Fitting a nanobody to RsfS

A phenylalanine sits in a loop of the ribosomal silencing factor RsfS from a Spirochaetaceae bacterium, its ring a greasy landmark beside a cysteine and a serine. This protein is our target, and the binder is a 123-residue nanobody. Everything said here about structure and binding comes from a predictive model, with nothing measured at the bench.

The target: MEQLSDREQIMDCARLLAEHKGEQTIALYVGAVCSFTDYIVITTANSSGHARGLQNHLQQFLHERGLTPLNGYKRHEESSWNLVDLGFAVVHIMSREAREFYELENLWFSGDEVFRSPAG

The starting nanobody: QVKLEESGGGSVQAGGSLRLSCAASGHTSSLILRGWFRQVPGKEREGVARIIIIVGYAWYADSVRDRFTISQDNAKNTVYLQMNSLKLEDTAIYYCTLYGELSDSDPGPKDVWGQGTQVTVSS

Folding the sequences together gives this model.
């Protein structure tokens, strides 16, 4: 067993986002069908302020777990779609509008669901 | 059917530059990622650069950061890898890749890989 397994880390990450009111939070294992990453986490923010809050909570979680994003946190004015690349996983914090428009969870149809928030 | 065609590889002296191109042909619906991997014979493939199409986020391996730039031309459905200040250690087969939903009738994301293009850096 690895130290903290990637699956356990991602389930904890998704739970964190859901606990801070990220709507329809899901996590999927995609490693069998994707060469770029093993896990995808998607959550929905209801405002730019909420998206920033989710990002701040995620940053603290990653720091506490010794996880460093590969993309760093670039200063972006994005409020509709924010991405954190961990290598083994990618976390998407999206507005409801962007999530509906791009239908990202449908693109990950072949993935195995490892977490889904109660509201989702 | 989506196909990737790489071009721009070849031989160059250390310190030189090359630009790789990767044109996608065929129907593409919802692309998520495009990128470049490289492989030195006898070693595992390693990621070099990738771009998340919708948000334009570009990631680079530490060994190429500030020397390589990934970009895209939406009109040509092509991504580029501009490689500057090339070093002997950059010698490898470079593969372009694309990940996303490629057909409305066959839903679900797919990986597509090019055939690879040789880049050789000599002293």
């Amino acid at each position: 067993m690895e130290q903290l397994s990637d699956r356990e880390q991602i389930m904890d990450c998704a739970r964190l986002l859901a606990e801070h009111k990220g709507e329809q939070t899901i996590a999927l294992y995609v490693g069998a069908v994707c060469s770029f990453t093993d896990y995808i986490v998607i959550t929905t923010a209801n405002s730019s302020g909420h998206a920033r809050g989710l990002q701040n909570h995620l940053q603290q979680f990653l720091h506490e777990r010794g996880l460093t994003p590969l993309n760093g946190y670039k200063r972006h004015e994005e409020s509709s779609w924010n991405l954190v690349d961990l290598g083994f996983a990618v976390v998407h914090i999206m507005s409801r509008e962007a999530r509906e428009f791009y239908e990202l969870e449908n693109l990950w149809f072949s993935g195995d669901e490892v977490f889904r928030s109660p509201a989702g | 059917q989506v196909k990737l065609e790489e071009s721009g590889g070849g031989s160059v002296q250390a310190g030189g530059s090359l630009r790789l191109s990767c044109a996608a042909s065929g129907h593409t619906s919802s692309l998520i990622l495009r990128g470049w991997f490289r492989q030195v014979p006898g070693k595992e493939r390693e990621g070099v650069a990738r771009i998340i199409i919708i948000v334009g986020y570009a990631w680079y391996a530490d060994s190429v950061r500030d020397r390589f730039t990934i970009s895209q031309d939406n009109a040509k459905n092509t991504v580029y890898l501009q490689m500057n200040s090339l070093k002997l250690e950059d010698t490898a087969i470079y593969y372009c890749t694309l990940y996303g939903e490629l057909s409305d009738s066959d839903p679900g994301p797919k990986d597509v890989w090019g055939q690879g293009t040789q880049v050789t850096v000599s002293s």

Residues are numbered straight along each chain, without an antibody numbering scheme. Each trial makes one or more swaps in the nanobody and is compared with the baseline, the best design so far. The first baseline is the starting sequence, which the model cannot place on the target with confidence.

Trial 1. Ile32Val and Gly35Arg in CDR1 arrive together with Asp111Ile in CDR3. None of the old residues has a known partner. Adding these swaps should make binding weaker, so they are dropped. The variant's placement is just as uncertain, and no single swap can be blamed.

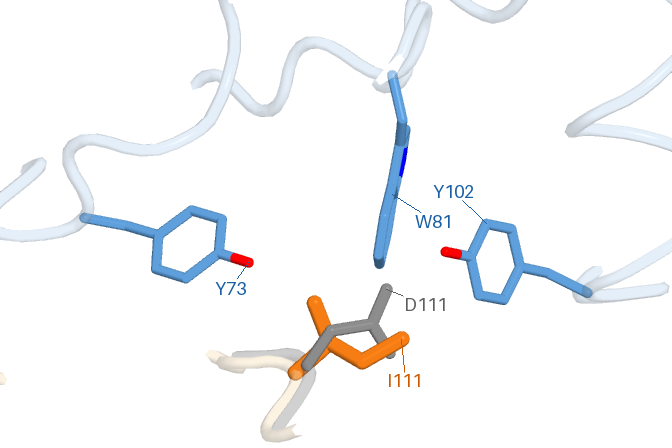
Asp111Ile near target Tyr73, Trp81 and Tyr102, with the old binder laid onto the new pose; in all close-ups the old side chain is gray, the new one orange and target residues blue. The close-ups each come from a single predicted structure, whose polar contacts are dashed; the text goes by what most predictions agree on, which may be fewer bonds.

Trial 2. Tyr57Ser trades a CDR2 ring, with no established contacts, for a small hydroxyl side chain. Set against the baseline, its predicted binding is inferior, and Tyr57 stays. There is still no trustworthy complex to explain why.

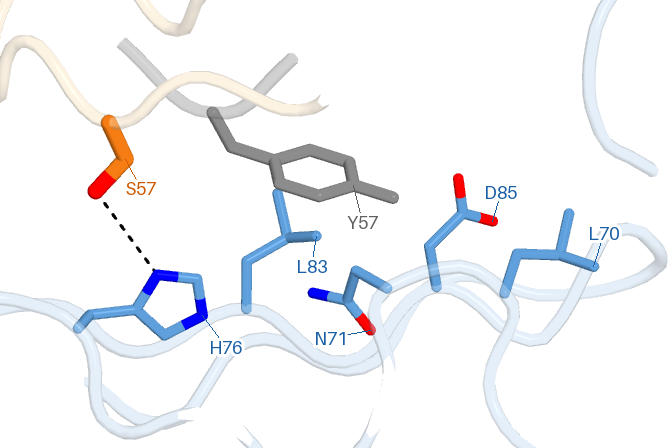
Tyr57Ser with target Leu70, Asn71, His76, Leu83 and Asp85.

Trial 3. Ile52Tyr puts an aromatic ring at another CDR2 position with no settled partner. The variant is predicted to be affinity-enhancing and becomes the baseline. The nanobody now has a credible pose, with Tyr52 lying against Leu83 and Val90 on the target's strands. A broad ring probably covers these hydrophobic side chains well enough to anchor the loop.

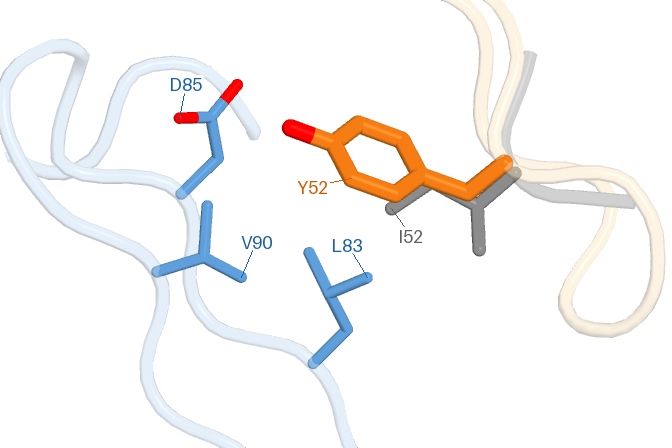
Ile52Tyr with target Leu83, Asp85 and Val90.

Trial 4. Val55Phe enlarges a CDR2 residue that rests on the target's Trp81. The swap is expected to leave the nanobody a much weaker binder and is discarded. The model loses confidence in the pose. Pairing two aromatics sounds attractive, but there may be room beside Trp81 only for something compact.

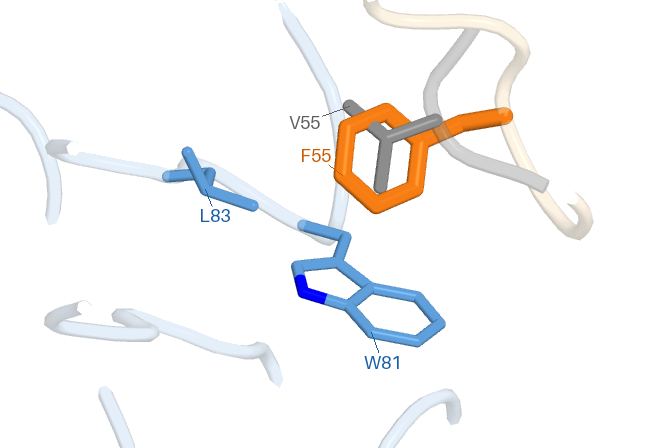
Val55Phe with target Trp81 and Leu83.

Trial 5. Leu31Tyr changes a CDR1 leucine nestled among the target's Trp81, Tyr102 and Leu104. Adding it should make binding far weaker, and Leu31 stays. Again no reliable pose emerges. This hydrophobic nook seems to suit leucine's shape better than a long, rigid ring with a polar tip.

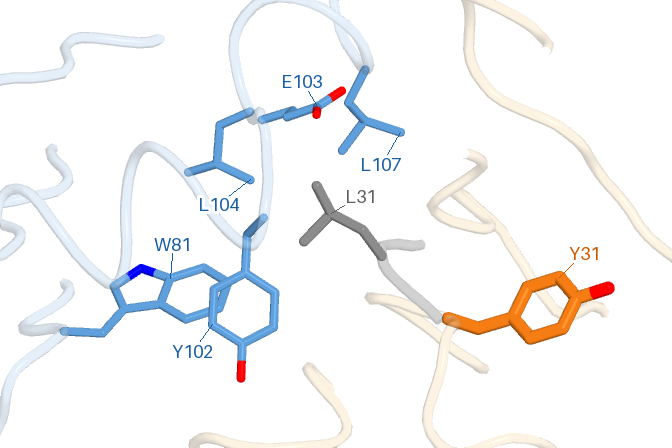
Leu31Tyr with target Trp81, Tyr102, Glu103, Leu104 and Leu107.

Trial 6. Tyr99Ser shrinks a CDR3 residue that touches the target's Val33, Cys34, Phe36, Leu107 and Trp108 and hydrogen-bonds to the Leu107 backbone. Against the baseline, predicted binding is far inferior, so the tyrosine is kept. The variant has no dependable placement. Serine retains a hydroxyl, but presumably lacks the bulk and reach to bridge the target's loop and helix.

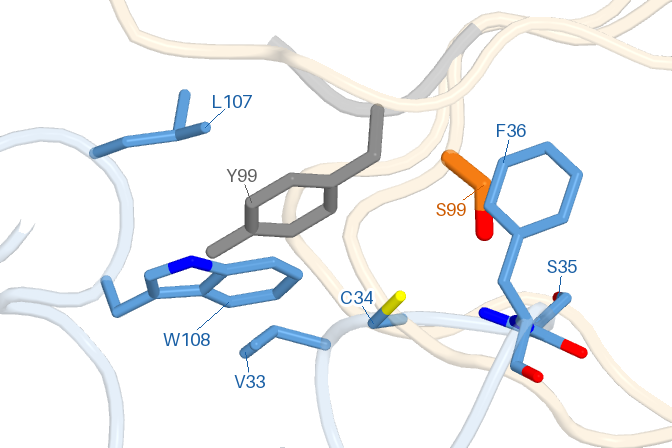
Tyr99Ser laid onto the earlier design's pose, with target Val33, Cys34, Ser35, Phe36, Leu107 and Trp108.

Trial 7. Leu33Ile moves the branch point of a CDR1 side chain that leans on the target's Phe36. The model marks this variant as affinity-enhancing, and it becomes the baseline. Ile33 keeps Phe36 and also reaches the target's Trp108. Size and greasiness are unchanged, so the gain likely comes from a better fit against these rings.

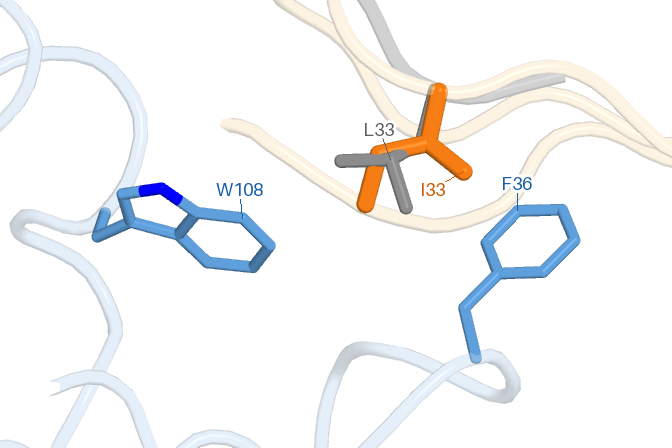
Leu33Ile with target Phe36 and Trp108.

Trial 8. Ile33Tyr, Arg50Phe and Pro109Ser come as a set. Ile33 touches the target's Phe36 and Trp108, Arg50 in CDR2 lies against Phe36 and forms a salt bridge with Asp85, and Pro109 in CDR3 meets Leu107. Together the swaps are predicted to leave a much weaker binder, and none is kept. The pose becomes unreliable. Crowding at position 33, the missing charge pair and the loss of proline's stiffness are all plausible causes that this trial cannot separate.

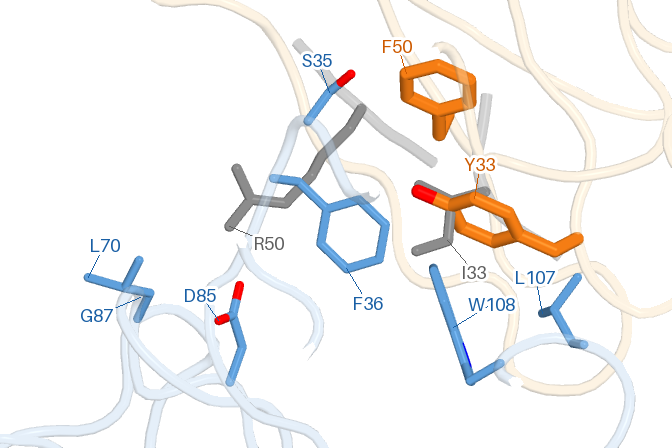
Ile33Tyr and Arg50Phe with target Ser35, Phe36, Leu70, Asp85, Gly87, Leu107 and Trp108.

Trial 9. Ile54Val trims a carbon from a CDR2 residue touching the target's Trp81 and Tyr102. The swap should make binding about the same, and the baseline keeps Ile54. Valine reaches both rings too, suggesting that the extra carbon contributes little.

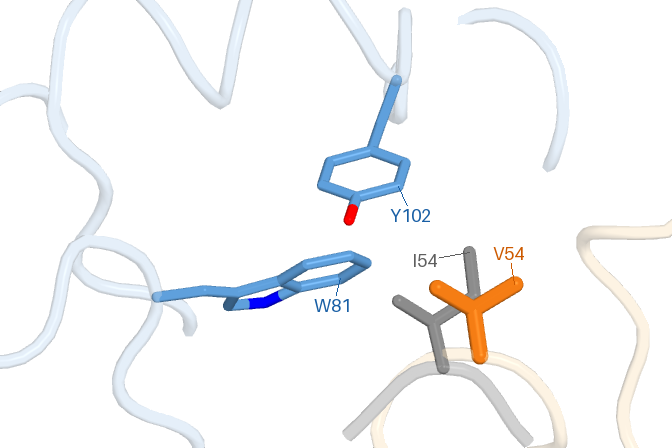
Ile54Val with target Trp81 and Tyr102.

Trial 10. Val55Pro replaces the valine on the target's Trp81 with a residue that constrains the backbone. Compared with the baseline, its computed binding is inferior, and it is set aside. Proline still touches Trp81, but over in CDR3, Asp111 loses its backbone-to-backbone hydrogen bond with the target's Val33. In this background, the stiffer loop may shift how the nanobody sits.

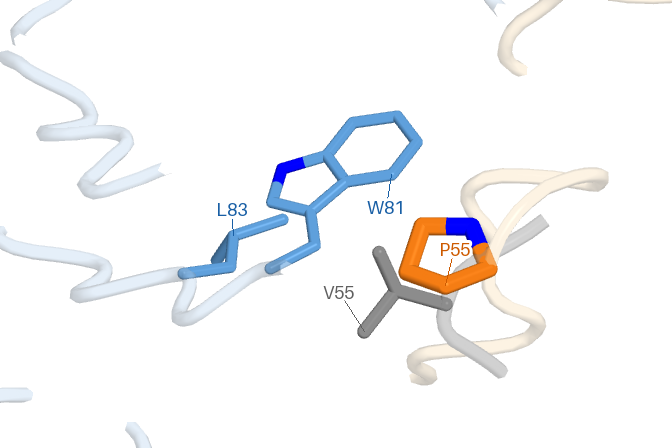
Val55Pro with target Trp81 and Leu83.

Trial 11. Glu101Arg reverses the charge of a CDR3 residue that only grazes the target's Leu107. The variant is predicted to be affinity-preserving, so the baseline stands. Arg101 rests against Leu107 and hydrogen-bonds to the target's Asn106 backbone, while the binder's Ile32 and Pro109 pick up Trp108. However, Ile33 lets go of Trp108, and Tyr99 loses both its packing and its hydrogen bond with Leu107. Gains and losses appear to cancel.

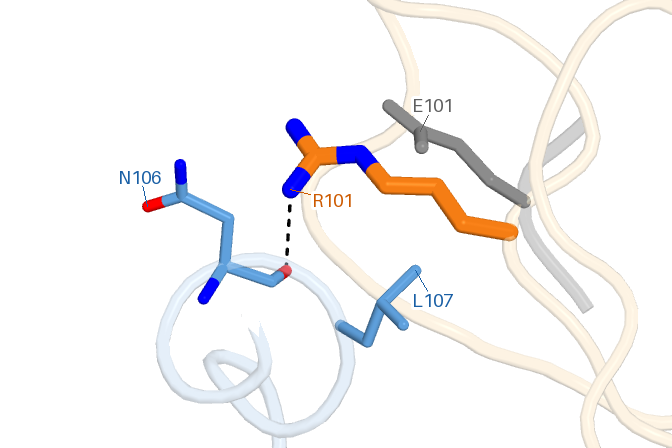
Glu101Arg with target Asn106 and Leu107.

Trial 12. Val55Pro is combined with Ala58Thr and Asp111Glu. Val55 sits on the target's Trp81, and Ala58 in CDR2 has no steady partner. Asp111 touches the target's Cys34 and Ser35, hydrogen-bonding to the Val33 backbone and to both the side chain and backbone of Ser35. The trio is expected to leave the nanobody a stronger binder, and all three enter the baseline. Pro55 holds Trp81, Thr58 brushes the target's Asn71 and Gly72, and Glu111 keeps the Cys34 and Ser35 contacts but not the Val33 bond. Elsewhere, Arg50 gains hydrogen bonds to the backbones of Phe36 and Gly87. Tyr52 now hydrogen-bonds to Asp85, while Tyr57 leaves both Asp85 and Asn71. This rearranged network may explain the gain. Proline alone was unfavorable, so its companions seem to matter, but neither is tested separately.

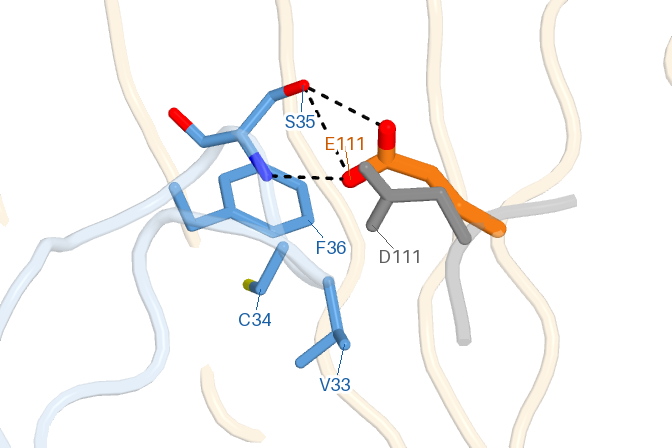
Asp111Glu with target Val33, Cys34, Ser35 and Phe36.

Trial 13. Leu31Asn puts an amide of similar size in place of the leucine, which now touches the target's Trp81, Leu104 and Leu107. Adding it should make binding far weaker, and it is rejected. Asn31 hydrogen-bonds to the target's Tyr102 backbone but gives up the hydrophobic contacts, and the framework's Arg65 slips off the target's Leu70. Taken with the tyrosine result, this suggests the nook needs both the right size and a nonpolar surface.

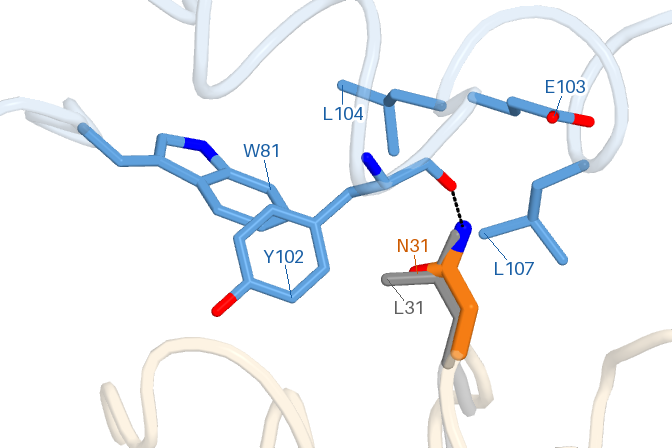
Leu31Asn with target Trp81, Tyr102, Glu103, Leu104 and Leu107.

Trial 14. Glu101Arg is tried on the current baseline, where the glutamate still just skims the target's Leu107. This time predicted binding is far inferior, and Glu101 stays. Arg101 forms a salt bridge with the target's Glu103, but the binder's Trp59 loses Gly87 and its Glu111 loses Cys34. In both backgrounds, arginine finds a partner while contacts elsewhere give way, though that does not fully explain the size of this drop.

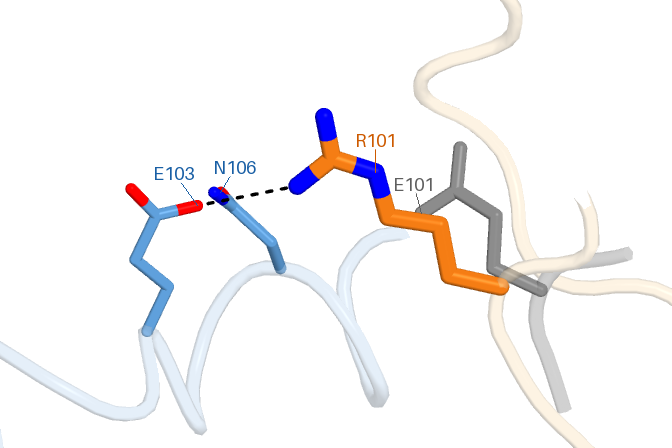
Glu101Arg with target Glu103 and Asn106.

Trial 15. Tyr57Ser returns, with the tyrosine now lying against the target's Asn82 and Leu83. The model rates the variant as affinity-enhancing, and it becomes the baseline. Ser57 keeps only the Leu83 contact, so no new interaction at this position accounts for the gain. Perhaps the ring became dispensable bulk once Tyr52 took over the bond to Asp85. The same swap was unfavorable in the starting sequence, before any pose had settled.

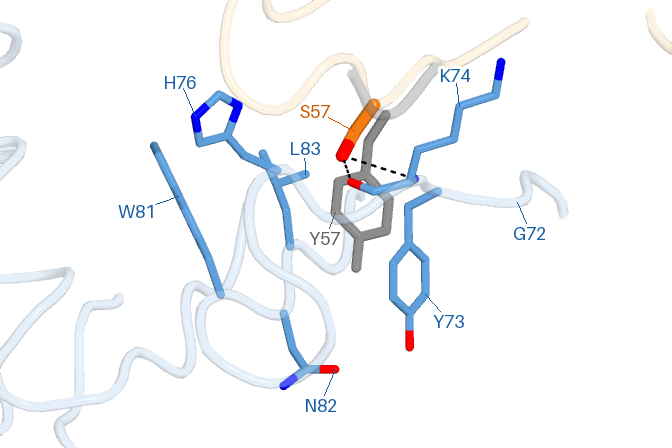
Tyr57Ser with target Gly72, Tyr73, Lys74, His76, Trp81, Asn82 and Leu83.

That variant is the best design overall, carrying Leu33Ile, Ile52Tyr, Val55Pro, Tyr57Ser, Ala58Thr and Asp111Glu. Its modelled interface is confident, and its predicted binding is far better than the start's.

The final nanobody: QVKLEESGGGSVQAGGSLRLSCAASGHTSSLIIRGWFRQVPGKEREGVARIYIIPGSTWYADSVRDRFTISQDNAKNTVYLQMNSLKLEDTAIYYCTLYGELSDSDPGPKEVWGQGTQVTVSS

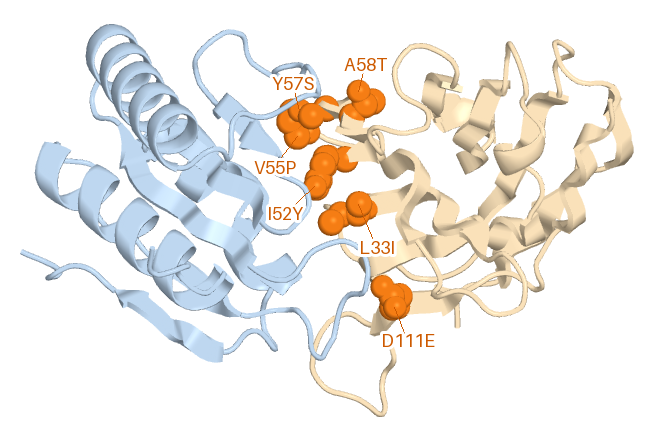
The whole final complex, with the target pale blue, the binder pale orange and side chains that differ from the start as orange spheres.

So what does RsfS want? The predictions favor well-fitted hydrophobic side chains: leucine at binder position 31 among the target's Trp81, Tyr102, Leu104 and Leu107, isoleucine at 33 against Phe36 and Trp108, and tyrosine at 99 spanning loop and helix. Tyrosine at 52 covers Leu83 and joins Arg50 in holding the target's Asp85, while an acidic residue at 111 hydrogen-bonds to Ser35. Position 54 accepts isoleucine or valine. Proline at 55 and serine at 57 are favored only alongside other swaps.

The predictions argue against tyrosine or asparagine at 31, a bulky aromatic at 55, shrinking Tyr99 and placing arginine at 101. On this surface, a new hydrogen bond or salt bridge is not expected to help if it costs packing that is already in place.